Student: The target is the bacterial CRISPR-associated protein Cas5.

Target sequence: MSPVVLVFDVAADLAMFRKSYTTTSQVSYAFPPPTAVAGLLAAIAGIDHGAGEGCKNAAFWQALAGCRVAVGLKNPLRWVSTTVNLIKYKTPNGSMGEHIQSKHQLVKNPRYRIYVSGGEIYAEVKKRLERNEFIFTPYLGVAYALADITYVGEYRESIINDKETWVDTIVPLYRGVQPDIQRCRGIHRELVPFRMDNKRELLKTVTVIYPEIKTASAEATGKDAGWDCRLWLKDKGELEVFQVAGERVCWFECW

Starting minibinder: HSPMRIILYFFDKDGNLLRVRNRDFYNPPPGIEDLIIIILDIRGPEDGNDERLIVIIFRDPNLR

This is the structural model for those sequences.
Amino acid sequence: MSPVVLVFDVAADLAMFRKSYTTTSQVSYAFPPPTAVAGLLAAIAGIDHGAGEGCKNAAFWQALAGCRVAVGLKNPLRWVSTTVNLIKYKTPNGSMGEHIQSKHQLVKNPRYRIYVSGGEIYAEVKKRLERNEFIFTPYLGVAYALADITYVGEYRESIINDKETWVDTIVPLYRGVQPDIQRCRGIHRELVPFRMDNKRELLKTVTVIYPEIKTASAEATGKDAGWDCRLWLKDKGELEVFQVAGERVCWFECW
Amino acid sequence: HSPMRIILYFFDKDGNLLRVRNRDFYNPPPGIEDLIIIILDIRGPEDGNDERLIVIIFRDPNLR
């Protein structure tokens, strides 16, 4: 039997997947990198991310072992740049404490499709999705980016053997992957975090590609005025591509 | 860790309340105090629907 895959959509008013090495301005990845997806799954399943202690952080990654994910882009990419004013109060009487201003680049009105397969966490994630009951409050990067989760279903995957194909998800740039530049409106290439170590330092990264995702003018498409999240490949190289729920999915590595 | 509550108030540019989102907040990120207020402006993609978001995160004494 081919593996089973959970599929759900996550949407929010905002998302902020902070790039950790930024200087004066806080900038976001366009989509949840694997580390952010891990946090989202942990919130769904009630796994403590172990803030502050290495042994708890090790248990967090151990609970995710063997699970793999893929991320699809369901909305056009939209950015908002703003000053975020954060005011901390130390007492219930309203005495003002710390006031922090920082410039943020946020993703506006994002929608992502999350594909999940394998690992011990699978059964608990499935249970929570089916019941629409999430143990910890899900959010997209920052606490005020409250996530709205919509369960899509559980499907079996089937391999796509053609060298030339399109994909509907973020593409890990494995050896031999060749995008079809002429079919794609534009291509982003980016290095994203994949996993942290037990001390919350970056352990592994992955290079990805994904298409330019903007609302196209009617003239530009020639067929319809919508946007297209497909990334066409002349050669998928070492990338494995699977049919899942009418979409073509490529996995990040297992954690 | 005791639960908190988060409330999001969305206002238009004229100060009219557009919508409210309210959730119990379990396992919030570290560094959350007894009361946090976050204010940011959000520009609409169609340029005319500017919104202000005011976020209040607080410990509800009735959520023991």
């Amino acid at each position: 039997m081919s593996p089973v895959v959970l599929v759900f959509d996550v949407a929010a008013d905002l998302a902020m997947f902070r790039k950790s090495y930024t200087t004066t301005s806080q900038v976001s990845y366009a989509f949840p990198p694997p580390t952010a997806v891990a946090g989202l799954l942990a919130a769904i399943a009630g796994i403590d991310h172990g803030a502050g202690e290495g042994c708890k952080n090790a248990a967090f990654w151990q609970a995710l072992a063997g699970c793999r994910v893929a991320v699809g882009l369901k909305n056009p990419l939209r950015w908002v740049s703003t000053t975020v004013n954060l005011i901390k109060y130390k007492t219930p009487n309203g005495s003002m404490g710390e006031h922090i201003q920082s410039k943020h680049q946020l993703v506006k009105n994002p929608r992502y499709r999350i594909y999940v397969s394998g690992g011990e966490i699978y059964a608990e994630v499935k249970k929570r999705l089916e019941r629409n009951e999430f143990i910890f409050t899900p959010y997209l990067g920052v606490a005020y980016a409250l996530a709205d989760i919509t369960y899509v279903g559980e499907y079996r995957e089937s391999i796509i053997n053609d060298k030339e194909t399109w994909v509907d998800t973020i593409v890990p740039l494995y050896r031999g992957v060749q995008p079809d530049i002429q079919r794609c409106r534009g291509i982003h290439r980016e290095l994203v975090p994949f996993r942290m170590d037990n001390k919350r330092e970056l352990l592994k990264t992955v290079t990805v590609i994904y298409p330019e995702i903007k609302t196209a003018s009617a003239e530009a498409t020639g067929k319809d005025a919508g946007w297209d999240c497909r990334l066409w490949l002349k050669d998928k190289g070492e990338l494995e591509v699977f049919q899942v729920a009418g979409e073509r999915v490529c996995w990040f590595e297992c954690w | 860790h005791s639960p908190m509550r988060i409330i999001l108030y969305f206002f238009d540019k004229d100060g009219n309340l557009l919508r409210v989102r309210n959730r119990d907040f379990y396992n919030p990120p570290p560094g959350i105090e007894d009361l946090i207020i976050i204010i940011l402006d959000i520009r609409g993609p169609e340029d005319g629907n500017d919104e202000r978001l005011i976020v209040i995160i607080f410990r509800d004494p009735n959520l023991r």

All structures and binding outcomes here are computed predictions, not measurements. What happens with R23→I/E33→D in the binder?

Tutor: This mutant is predicted to bind far worse. In the starting binder, R23 lies against target L146 and forms a salt bridge with target D148, while E33 touches target K88. Losing the salt bridge may matter, but the mutant cannot be placed reliably, so its contacts are unknown. The start remains our baseline.

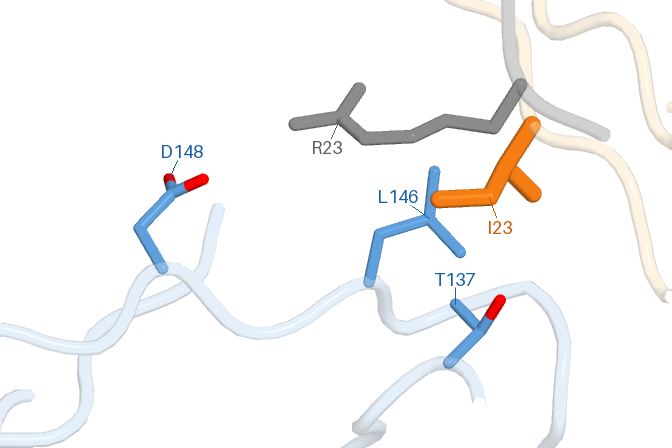
R23→I beside target T137, L146 and D148, with the old side chain gray, the new one orange and target residues blue. These views use one predicted model apiece and draw its polar contacts as dashes; the text goes by what most predictions agree on, which may be fewer bonds.

Student: What about I37→W/I42→E?

Tutor: The modelled interface deteriorates. Binder I37 pairs its backbone with target I87 and touches target Y89; tryptophan only rests against that I87. Position 42 trades target L14 for V80. Weaker strand pairing and a charge among nonpolar groups are both plausible costs.

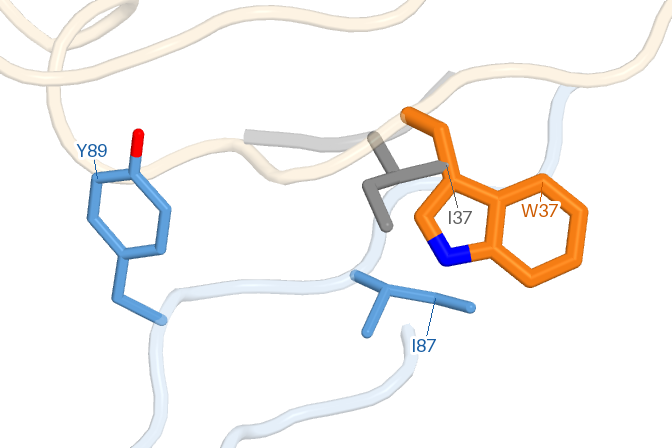
I37→W with target I87 and Y89.

Student: How does L8→F/P29→R fare?

Tutor: It is predicted to destabilize the complex severely, leaving no dependable pose. In the baseline, binder L8 meets target L146, and the loop residue P29 nestles against target Y139 and A143. Either larger side chain might disrupt that fit.

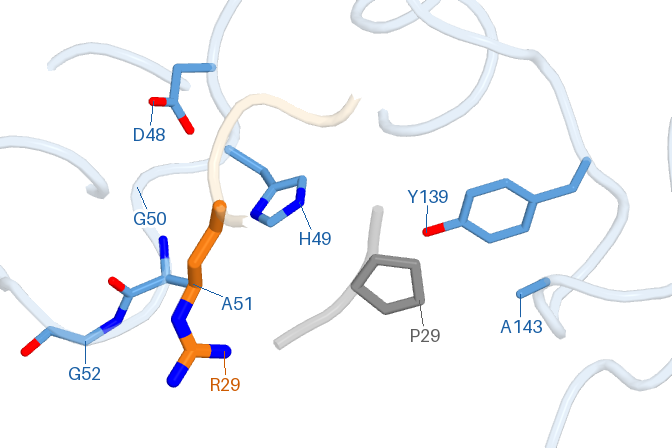
P29→R, overlaid on the baseline pose, near target H49, A51, Y139 and A143.

Student: And L8→H alone?

Tutor: Predicted binding is worse. Histidine still reaches target L146 and adds a hydrogen bond to the backbone of target Y144. I infer that this spot on the binder's first strand prefers an aliphatic side chain to a ring, even one offering an extra bond.

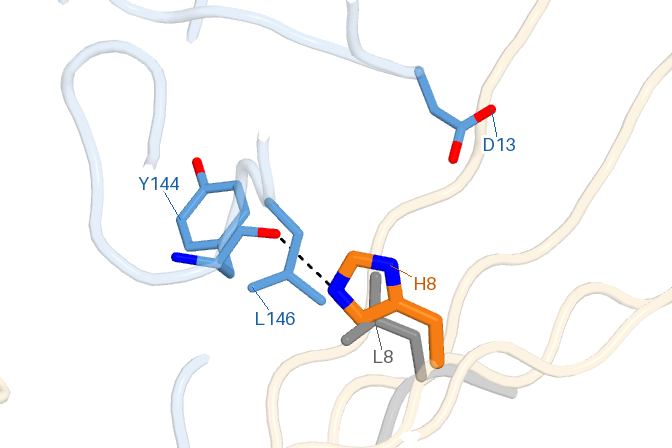
L8→H among target D13, Y144 and L146.

Student: What does D24→P/Y26→I do?

Tutor: The modelled interface improves, and this mutant becomes the baseline. Both positions keep their hydrogen bonds to target T137, residue 26 stays against target F136, and binder I36 gains contact with target K88. Proline may stiffen the end of the second strand, but neither substitution can be credited alone.

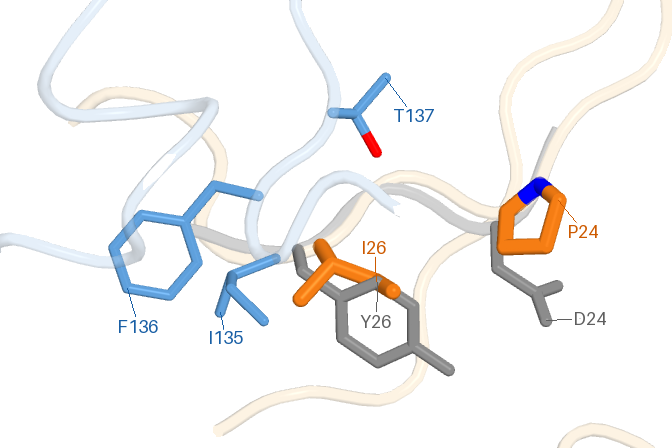
D24→P/Y26→I alongside target I135, F136 and T137.

Student: What comes of L8→W/R23→M?

Tutor: The pair is predicted to bind worse. Tryptophan touches target D13 and L146 and bonds to the backbone of target Y144, but binder F10 loses its contact with that aspartate. Methionine only grazes target L146, where arginine sat closely. The bulky ring may crowd this patch.

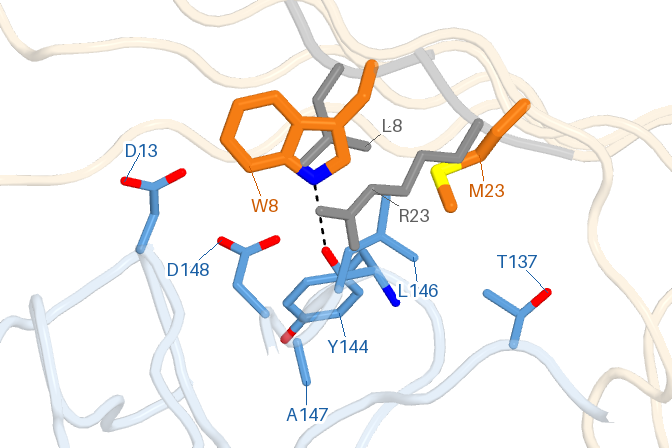
L8→W/R23→M with target D13, Y144, L146 and D148.

Student: How about E33→Y/V55→L?

Tutor: The modelled interface deteriorates sharply. Tyrosine extends the binder loop's reach from target K88 to Y89, K90 and E98, and residue 55 still meets target Y144. Elsewhere, binder P29, I36 and L40 lose target Y139, K88 and T82, respectively. These mixed changes don't readily explain so large a drop.

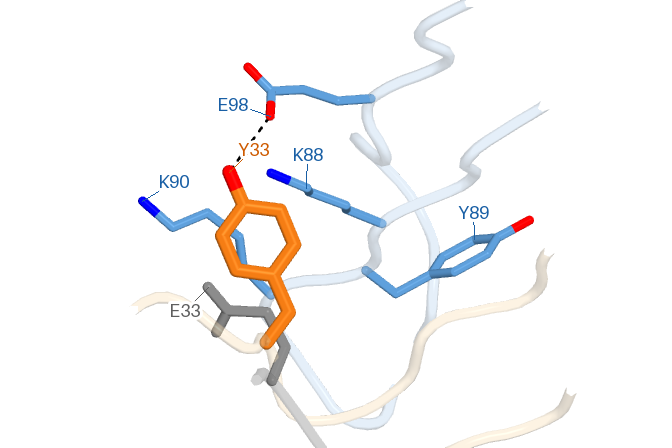
E33→Y near target K88, Y89, K90 and E98.

Student: What is the effect of D34→E?

Tutor: Predicted binding is about the same, so the baseline stays. Aspartate only brushes target Y89, whereas the longer glutamate reaches target K90, T91 and P92. Its binder neighbour E33 lets go of target K88, perhaps offsetting the gain.

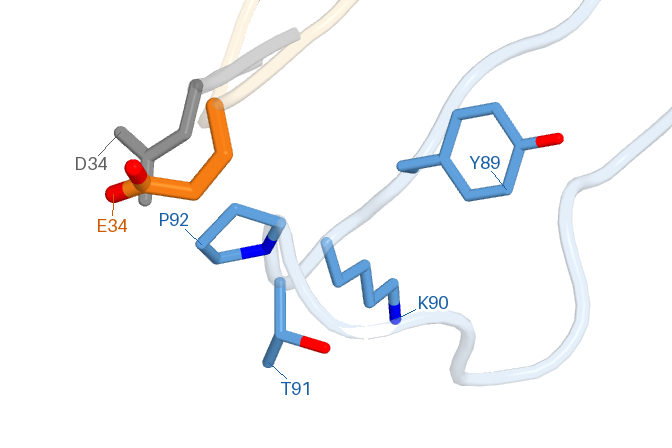
D34→E beside target Y89, K90, T91 and P92.

Student: And I26→A/N49→T?

Tutor: Together they are predicted to destabilize the complex. Alanine still touches target F136 but loses the backbone hydrogen bonds with target T137, and binder F25 and P29 slip off target Y139. T49 gains a backbone hydrogen bond to target K108. A larger residue at 26 may help seat its loop.

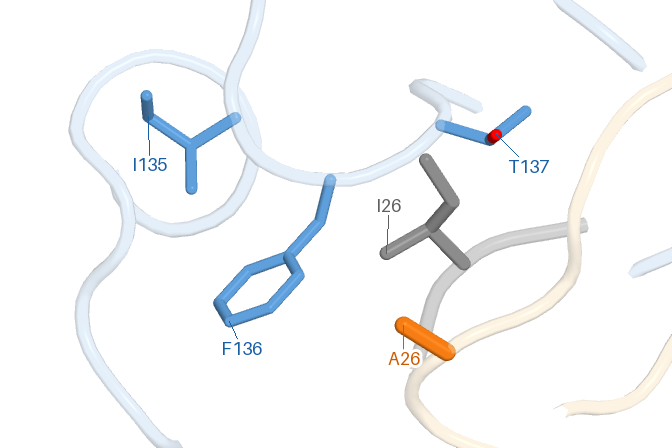
I26→A with target I135, F136 and T137.

Student: Where does R23→F/F25→H land?

Tutor: It is predicted to bind much worse, with no trustworthy placement on Cas5. Baseline R23 leans on target L146, and F25 fits against target T137, Y139 and A143. Removing the positive charge or making the loop's ring more polar could each be responsible.

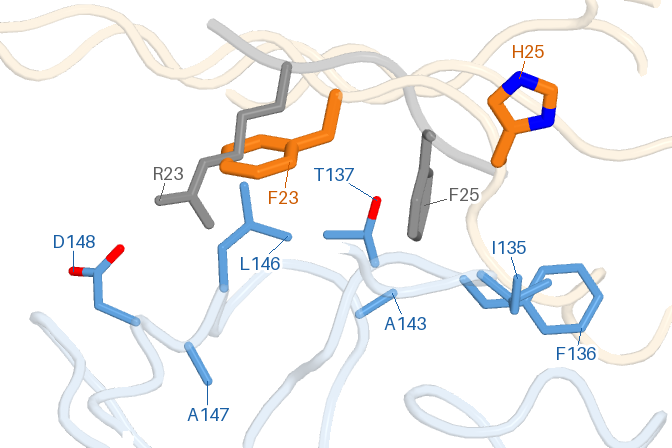
R23→F/F25→H near target T137, A143, L146 and D148.

Student: What happens with I39→D/R43→Y?

Tutor: The modelled interface is essentially as good as before, and the baseline is kept. Binder residue 39 still pairs with target N85 through its backbone, which may explain the tolerance. Tyrosine at 43, like arginine, only skims the target around V80 and S81.

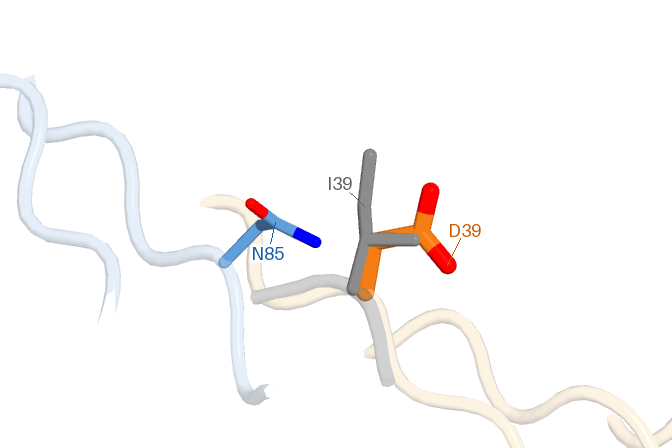
I39→D opposite target N85.

Student: How does I26→Y/I36→T compare?

Tutor: This mutant is predicted to bind better and is carried forward. The restored tyrosine keeps the same contacts with target F136 and T137. Threonine sits more loosely than isoleucine by target L86 and K88, while the backbones of binder P28 and G31 gain hydrogen bonds to target H49 and K88. The loop may settle more favorably, through either substitution.

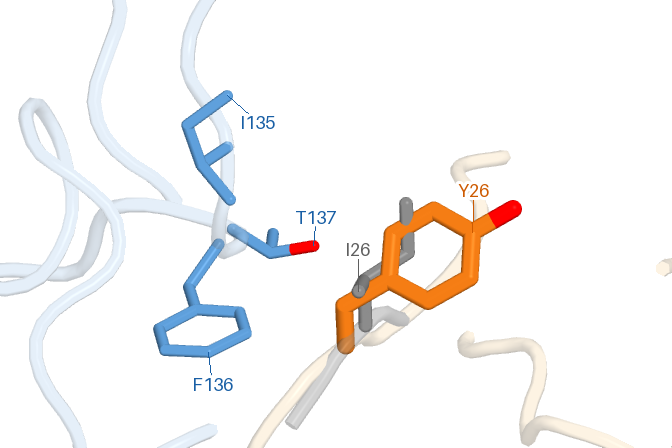
I26→Y beside target I135, F136 and T137.

Student: What about I6→A/P28→A?

Tutor: That is predicted to destabilize the complex greatly. Alanine at 6 scarcely reaches target L146, which isoleucine covered, and residue 28 loses its hydrogen bond to target H49. Binder Y26 also loses backbone pairing with target T137. Reduced nonpolar contact and a floppier loop could both contribute.

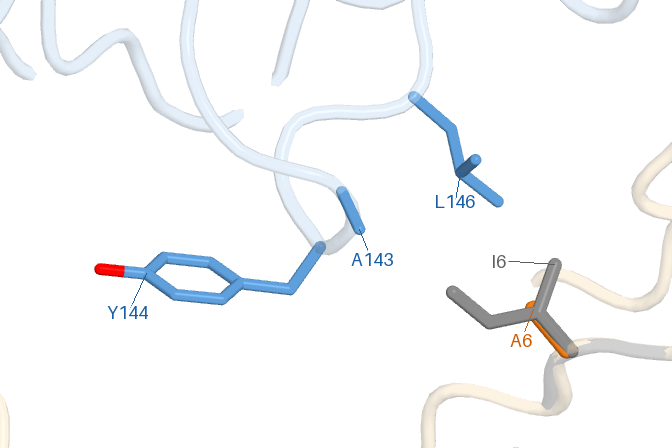
I6→A with target A143, Y144 and L146.

Student: And G44→D?

Tutor: The modelled interface improves, giving a new baseline. Glycine hardly contacts target V80; aspartate rests against it and forms salt bridges with target R78 and K108. Binder E46 also gains a salt bridge to that arginine. This lone substitution probably works by matching an acidic loop to a basic patch.

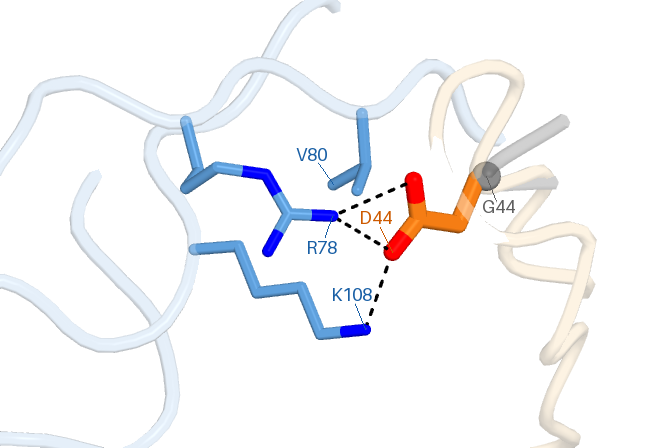
G44→D among target R78, V80 and K108.

Student: What does T36→D/I39→Y change?

Tutor: Predicted binding holds roughly level, and neither substitution is retained. Aspartate forms a salt bridge with target K88, and tyrosine adds packing against target N85 and I87. However, binder L35 loses its backbone pairing with target Y89, which may cancel those gains.

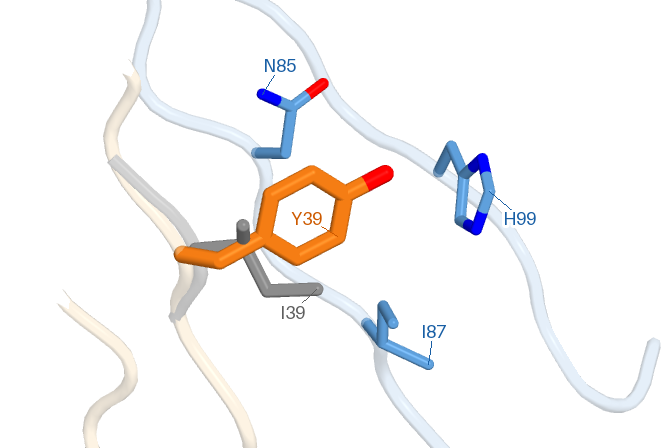
I39→Y near target N85, I87 and H99.

Student: How does F10→L/L35→V turn out?

Tutor: Binding is predicted to be far worse. Leucine at 10 loses the ring's steady contact with target D13, while valine at 35 preserves both packing and backbone pairing with target Y89. That casts suspicion on position 10, though the pair cannot establish it.

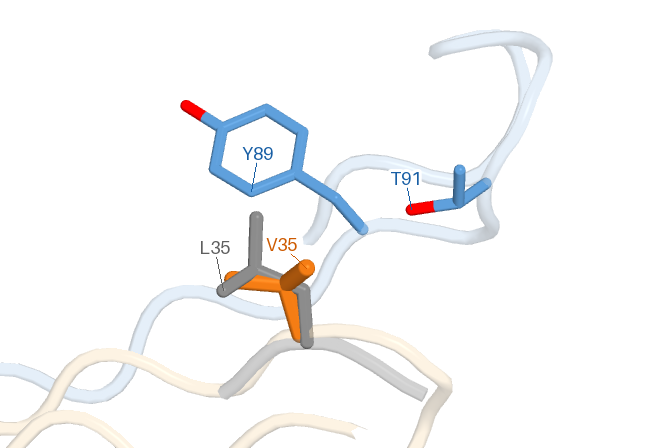
L35→V beside target Y89 and T91.

Student: What follows from R21→T/P24→S?

Tutor: The modelled interface deteriorates. Threonine gives up the salt bridge to target D13, and binder R23 loses contacts with target L146 and A147. Serine keeps the backbone hydrogen bond to target T137. The missing charge is a likely cost, though proline's rigidity may also count.

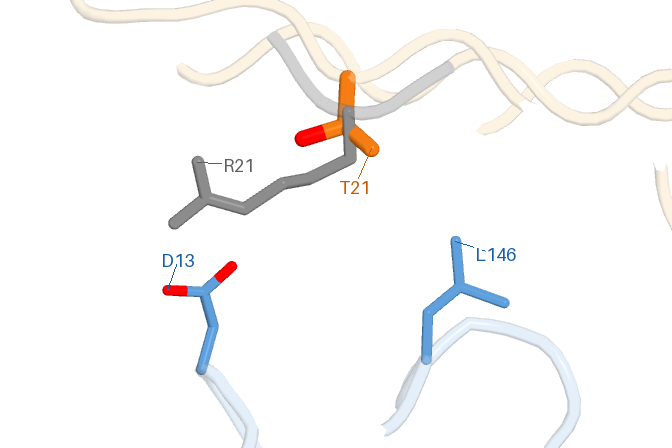
R21→T with target D13 and L146.

Student: And L8→I/E46→D?

Tutor: Predicted binding is little changed, so the baseline stands. Isoleucine meets target Y144 and L146 as leucine does, and aspartate keeps the salt bridge to target R78, although binder D47 loses its bridge to target K108. Preserving each side chain's character seems sufficient here.

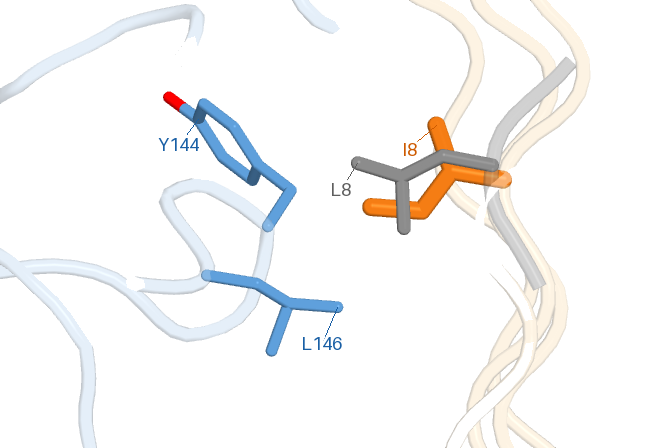
L8→I against target Y144 and L146.

Student: Which design is best overall?

Tutor: The one carrying D24→P/I36→T/G44→D, with position 26 back at tyrosine. It is predicted to bind far better than the start, and its interface is modelled with confidence.

Final sequence: HSPMRIILYFFDKDGNLLRVRNRPFYNPPPGIEDLTIIILDIRDPEDGNDERLIVIIFRDPNLR

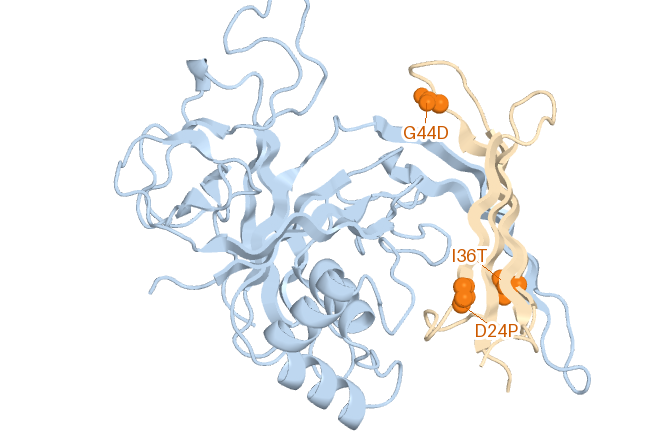
The whole final complex, with Cas5 pale blue, the binder pale orange and the side chains from D24→P/I36→T/G44→D as orange spheres.

Student: So what does this target want from a binder?

Tutor: The predictions favor a binder strand, residues 35 to 43, whose backbone pairs with the target from S81 to Y89. Nearby, they favor aliphatic side chains at binder 6 and 8 against target L146. The binder's F25, a large residue at 26 and P29 suit the target surface formed by F136, T137, Y139 and A143.

They also favor matched charges: binder arginines at 19, 21 and 23 facing target D13 and D148, with F10 alongside, and acidic residues at 44, 46 and 47 facing target R78 and K108.

The changes to avoid are rings at binder 8, smaller side chains at 6 or 10, alanine at 26, replacing R21, R23, F25 or P29, and the pairs I37→W/I42→E and E33→Y/V55→L. Most of that evidence comes from double substitutions, so the part played by any one position remains an inference.